The target is a DUF5753 domain-containing protein from Streptosporangiaceae. The site is a set of strands and their adjoining loops, with exposed hydrophobic side chains beside polar ones.

Target sequence: MSERKPSTHVTAAIREGVTRLDIAFYTPYLQVMVLGVDSTRPTLDFYSPEGQVSISTTGAGPVTAEDVTLAREIADAAARYLAECERLHTEQPTHPDQADESAA

Starting nanobody: QVQLVESGGGLVQAGGSLRLSCAASGSVSNILVMGWYRQAPGKQRELVAAIFKFGNLRYADSVKGRFTISRDNAKNTVYLQMNSLKPGDTAVYYCNLVQKRGTTQEEYWGQGTQVTVSS

The two are predicted to dock like this:
């Protein structure tokens, strides 16, 4: 059985004035933090030895209603991600001879 | 229970240099980032430079090319080398440290050190 190594995949397509980035973290070493809590503008940072992404939403000046809206969308998505991960983990066998269990 | 002590501030003429130091002591553990913020009179505190756990660096656009952040992990100390100083760099500079304990993040600030750049 091959052992899955941590990885980070980055694809950049750069054409006349257009850049597309696709970034995927497949690593348990990803750190998640909020930088700048007592300052003008916080950032949400995701980083590992291989790379870092910083989200400052609108990116300039004092926090706006748009920043709060996007931050709420991020929080809601993260909560859904957590819930789905917990659901799937509960349904996975913890021993080789366990059968799959039905999700409720 | 983490204390941050800044040093190295002072008065300097435009074009000059200063080096700030910030030493962390106390119950220091899994440091995620250390960095420097500054606050000028009448303005909000802004990020100047940060060095993250794995060595990534971040700088405010206004200081890129002039300021360099570095660290000494053995001493839990972060440095800010400030070259080509301008009057607009005048501010109180605060050291910042964020560490992780379990799933909780703890943020600490120093008392600040004054940097004054005269024309």
């Amino acid at each position: 059985m091959s052992e899955r190594k941590p990885s980070t995949h980055v694809t950049a397509a750069i054409r006349e004035g257009v850049t597309r980035l696709d970034i995927a973290f497949y690593t348990p070493y990803l750190q998640v933090m909020v930088l700048g809590v007592d300052s003008t503008r916080p950032t949400l940072d995701f980083y590992s030895p291989e790379g870092q992404v910083s989200i400052s939403t609108t990116g300039a000046g004092p926090v706006t209603a748009e920043d709060v809206t996007l931050a709420r969308e991020i929080a809601d998505a993260a909560a859904r991600y957590l819930a789905e991960c917990e659901r799937l983990h509960t349904e996975q066998p913890t021993h080789p001879d366990q059968a799959d269990e039905s999700a409720a | 229970q983490v204390q941050l002590v800044e040093s190295g501030g002072g008065l300097v003429q435009a074009g000059g240099s200063l080096r700030l130091s910030c030493a962390a002591s106390g119950s220091v553990s899994n440091i995620l980032v250390m960095g420097w913020y500054r606050q000028a009179p009448g303005k909000q505190r802004e990020l100047v430079a940060a060095i993250f756990k794995f060595g990534n660096l971040r700088y405010a656009d206004s200081v890129k090319g002039r300021f360099t952040i570095s660290r000494d992990n053995a001493k839990n100390t972060v440095y800010l080398q400030m070259n080509s100083l301008k009057p607009g760099d005048t501010a109180v500079y605060y050291c910042n440290l964020v560490q992780k304990r379990g799933t909780t993040q703890e943020e600490y600030w120093g008392q600040g050190t004054q940097v004054t750049v005269s024309s």

All structures and binding outcomes here come from a prediction model, and none has been measured experimentally. Numbering runs sequentially along each chain rather than following an antibody scheme. Mutations are always in the binder, and each variant is compared with the parent sequence, meaning the best design so far.

The first variant combines F54G, N56Y and Q105Y. In CDR2, F54 lies against target Y47, S48 and P49, and N56 hydrogen-bonds to target Q52. In CDR3, Q105 touches target M33 and bonds to the target V32 backbone. Predicted affinity falls sharply. The model finds no reliable pose, so the loss cannot be traced to one mutation.

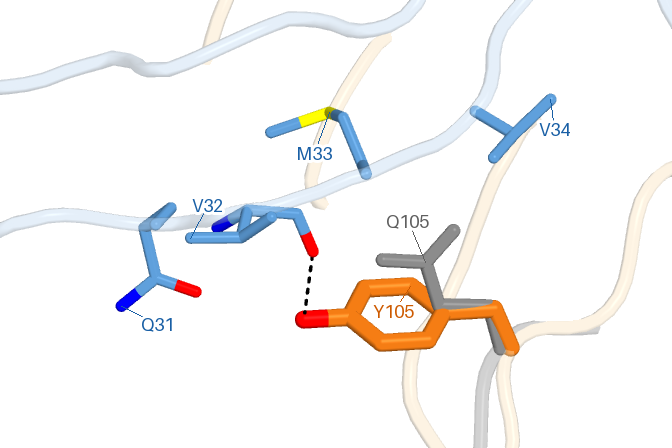
Q105Y beside target V32 and M33, with the old side chain gray, the new one orange and target residues blue. These views use one predicted model apiece and draw its polar contacts as dashes; the text follows the consensus of the predictions, so the two can differ.

F54Y adds a hydroxyl to that same ring, while E107Y replaces a CDR3 glutamate that only grazes target V37. Predicted affinity rises, and this becomes the parent sequence. Y54 keeps the old contacts and Y107 settles against V37. The added hydrophobic contact may help, though the two mutations are not separated.

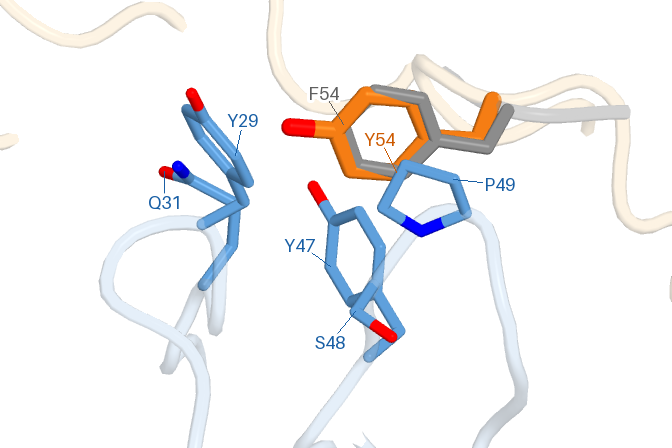
F54Y among target Y47, S48 and P49.

Next come F52M and V98Y. F52, in CDR2, spans target M33, L35, D45, Y47 and Q52, and V98, in CDR3, rests on target M33. The predicted effect is negative. M52 no longer reaches L35 or D45, and although Y98 still touches M33, Q105 loses it. A flexible methionine probably covers this broad patch less well than a ring.

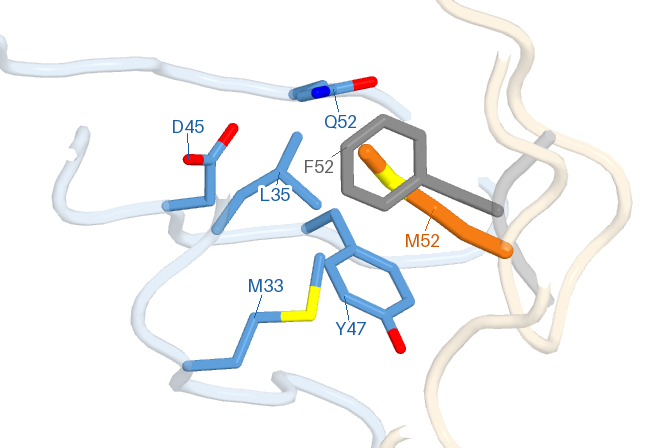
F52M facing target M33, L35, D45, Y47 and Q52.

R58T is paired with Q105F. R58, in CDR2, forms a salt bridge with target D45, hydrogen-bonds to target S54 and leans on target L35, while Q105 holds the target V32 backbone. This is expected to hurt badly. No dependable pose emerges. Threonine lacks arginine's charge and reach, and a phenylalanine side chain cannot hydrogen-bond like glutamine, so either could be responsible.

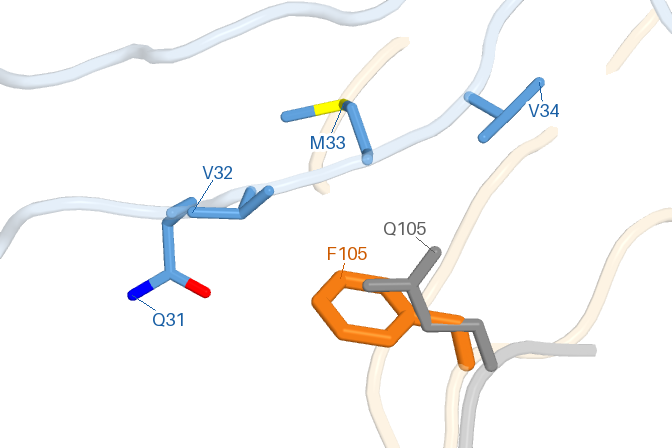
Q105F beside target V32 and M33.

Another variant makes K53F, R58G and Q105V, changing a CDR2 lysine that rests on target Y47 along with the same two polar contacts. Predicted affinity falls steeply. Without a trustworthy pose, the phenylalanine cannot be judged apart from the missing arginine and glutamine.

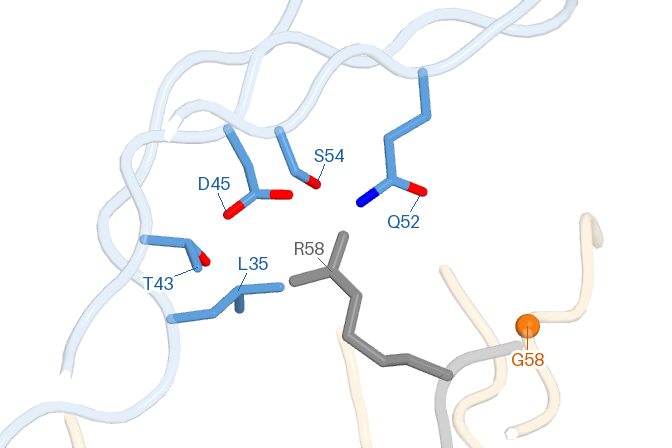
R58G near target L35, D45 and S54.

Y54S and R58S put serines in place of the ring over target Y47 to P49 and the partner of target D45. The predicted effect is strongly negative, with no convincing pose. Q105 is intact here, so these CDR2 changes suffice, presumably because serine is too short for either role.

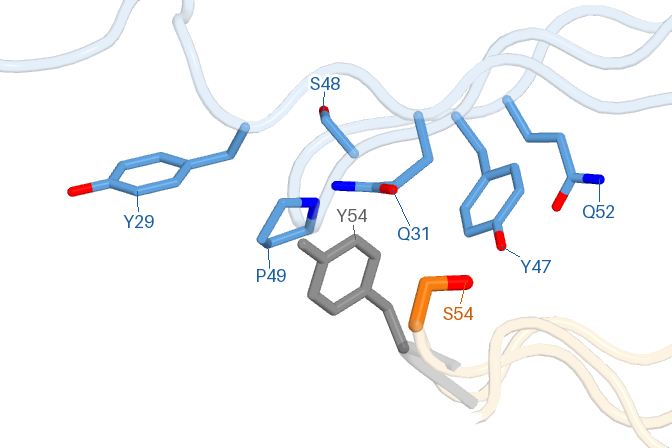
Y54S, laid onto the parent's pose, near target Y47, S48 and P49.

L32T, F52Y and R58Y go in together. L32, in CDR1, touches target M33 and makes a backbone hydrogen bond to target Y47, F52 covers its broad patch, and R58 pairs with target D45. Predicted affinity falls. Y52 gains hydrogen bonds to target D45 and Q52, but both it and T32 lose Y47, and Y58 makes no lasting contact. The new bonds apparently do not repay those losses.

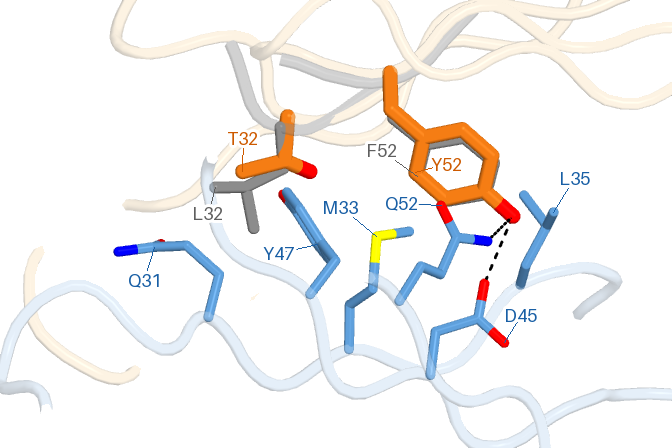
F52Y and L32T around target M33, D45, Y47 and Q52.

Y54F removes the hydroxyl from the ring on target Y47 to P49, and Y107D puts an acid where tyrosine meets target V37. Predicted affinity is essentially unchanged, and the parent sequence stays. F54 keeps its contacts and adds target Q31, D107 still touches V37, and Q105 shifts its backbone bond from target V32 to V34. Unless the effects cancel, neither tyrosine is essential.

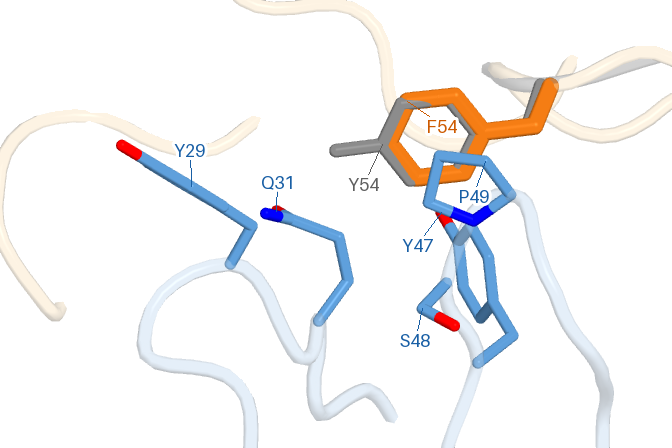
Y54F near target Q31, Y47, S48 and P49.

F52Q and Q105R change the ring spanning target M33, L35 and Y47 and the glutamine at the target V32 backbone. The pair is expected to hurt severely, and the model cannot place the binder with confidence. A polar amide likely suits that hydrophobic patch poorly, though the arginine may also contribute.

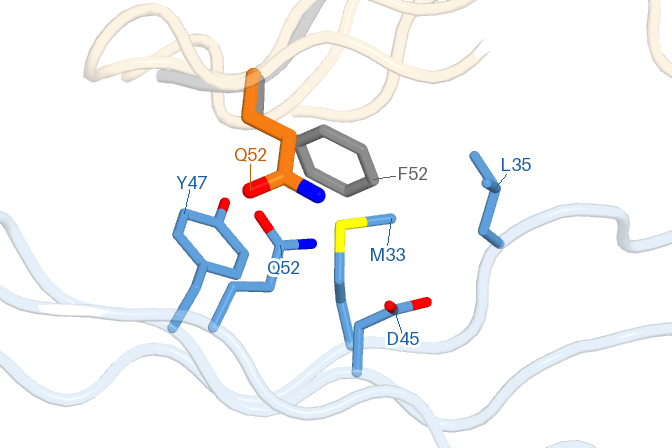
F52Q, laid onto the parent's pose, near target M33, L35 and Y47.

V33M lengthens a CDR1 valine that touches target M33 and L35, and Y54G removes the ring over target Y47 to P49. The predicted effect is negative. The new methionine touches only L35, G54 offers just a backbone bond to Y47, and F52 loses target D45. Reduced packing is the likely cost.

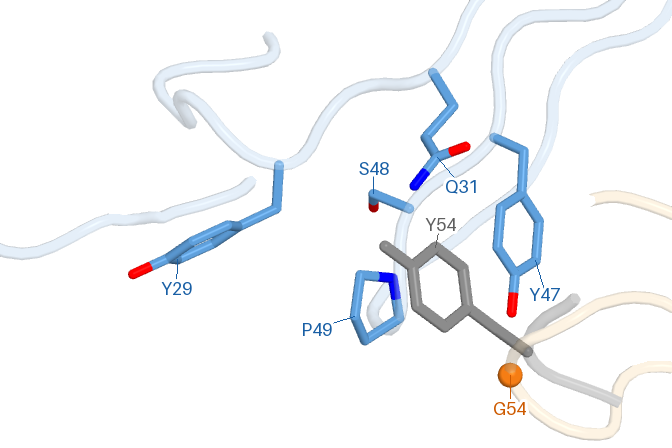
Y54G near target Y47, S48 and P49.

K53M and Y54F alter neighboring residues that both lie on target Y47. Predicted affinity falls. F54 keeps the ring's contacts, but M53 only brushes target Q31 and Y47, and F52 loses target D45. Since Y54F appeared earlier in a neutral variant, suspicion falls on losing the lysine.

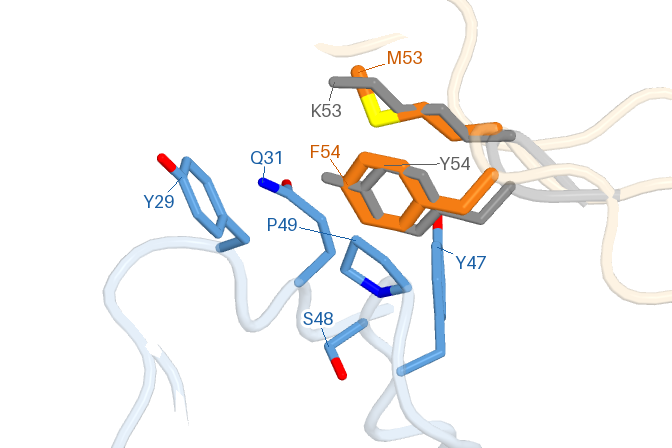
Y54F and K53M beside target Q31 and Y47.

F52H, R58N and Q105N replace the central ring, the salt bridge to target D45 and the bond to the target V32 backbone. Predicted affinity falls a long way. The binder adopts a different pose, with H52 at target V37, N58 making no stable contact, and N105 bonding to target D45, S54 and Q52. Fresh hydrogen bonds evidently need not compensate for losing the original arrangement.

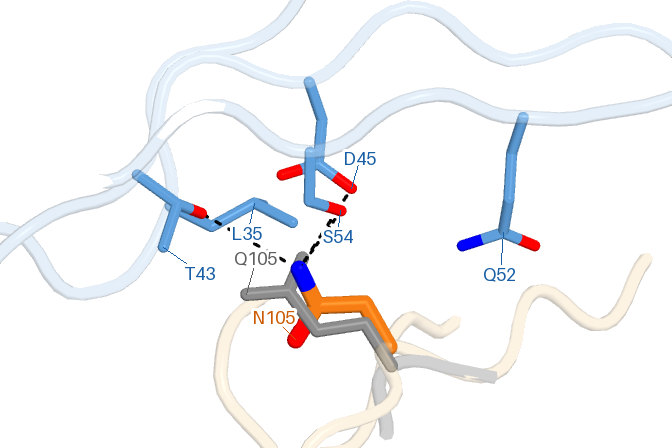
Q105N near target D45, Q52 and S54, with the old binder laid onto the variant's pose.

V98A trims the valine on target M33, and Y107D replaces the tyrosine on target V37. The pair is expected to help, and both mutations enter the parent sequence. A98 hardly reaches M33, D107 keeps V37, and Q105 bonds to the target V34 backbone instead of V32. Y107D and that shift also occurred in the neutral variant, which hints at V98A, but the contacts do not explain the gain.

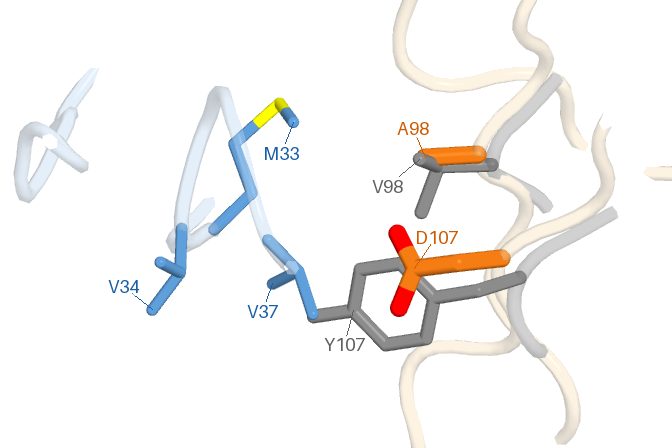
Y107D and V98A near target M33, V34 and V37.

F52H and Y54D change both CDR2 rings, which together cover target Q31, M33, L35 and the stretch around Y47. The predicted effect is heavily negative. Both new residues contact only Y47, D54 with a hydrogen bond, and CDR1 loses much of its hold. These smaller, polar side chains probably leave the hydrophobic surface poorly covered.

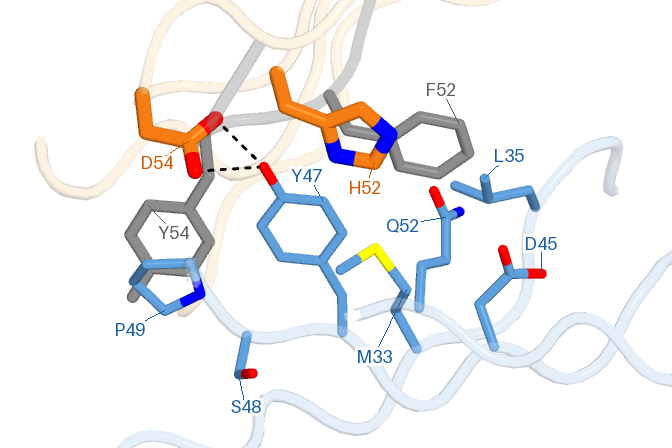
Y54D and F52H around target M33, L35, Y47 and P49.

V33A, A50F and N56S are tried together. V33 touches target M33 and L35, A50 in CDR2 scarcely reaches L35, and N56 bonds to target Q52. Predicted affinity rises, and all three are carried forward. A33 keeps M33, F50 and framework L47 now pack against L35, and S56 preserves the hydrogen bond, although R45 loses its bond to target T40 and D107 leaves target V37. The smaller residue 33 may make room for the ring to cover L35, but no mutation is tested alone.

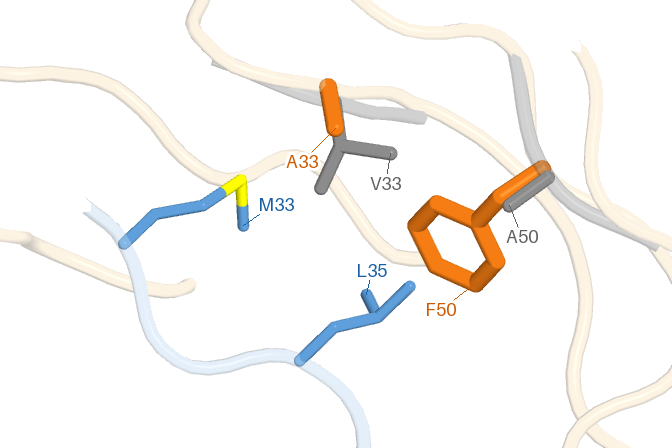
V33A and A50F against target M33 and L35.

L32M changes the leucine that touches target Q31 and M33 and bonds to target Y47 through its backbone. S56K replaces the serine bonded to target Q52. Predicted affinity falls markedly. M32 and K56 still touch those residues, but both hydrogen bonds disappear, and binder L47, F52 and Y54 each lose a contact. The longer side chains may disturb the fit of the loops.

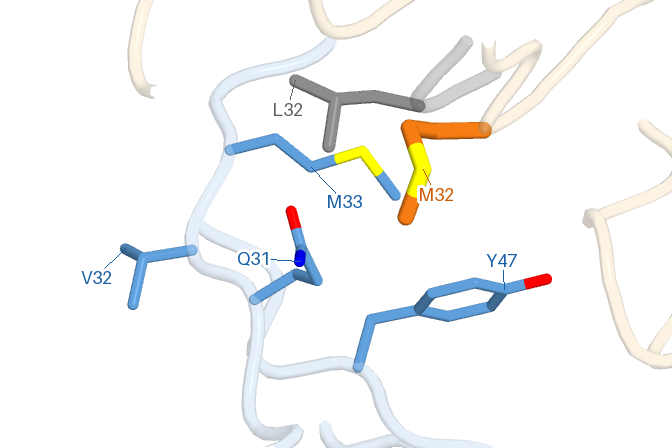
L32M near target Q31, M33 and Y47.

The best design overall carries V33A, A50F, F54Y, N56S, V98A and E107D. Its predicted binding is far better than that of the starting nanobody, with moderate confidence in the interface.

Final sequence: QVQLVESGGGLVQAGGSLRLSCAASGSVSNILAMGWYRQAPGKQRELVAFIFKYGSLRYADSVKGRFTISRDNAKNTVYLQMNSLKPGDTAVYYCNLAQKRGTTQEDYWGQGTQVTVSS

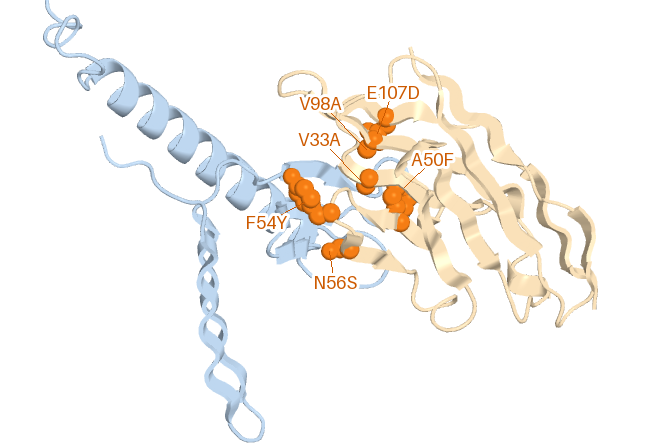
The final complex, with the target pale blue, the binder pale orange and side chains that differ from the start as orange spheres.

For this target, the predictions favor aromatic cover over M33, L35 and Y47 to P49: phenylalanine at binder positions 50 and 52, and tyrosine or phenylalanine at 54, with alanine at 33 and 98. Around that core they favor R58 for target D45 and S54, Q105 for the target strand's backbone, serine or asparagine at 56 for target Q52, and keeping L32 and K53 by target Y47. Framework Y37, Q44 and R45 hold the target loop from G36 to T40 but were never varied, and position 107 appears tolerant.

The changes to avoid are small or strongly polar replacements for the rings at 52 and 54, bulky residues at 56, and the loss of R58 or Q105. Every variant containing one of these has lower predicted affinity, although each carried other mutations too, so the evidence for any single position is indirect.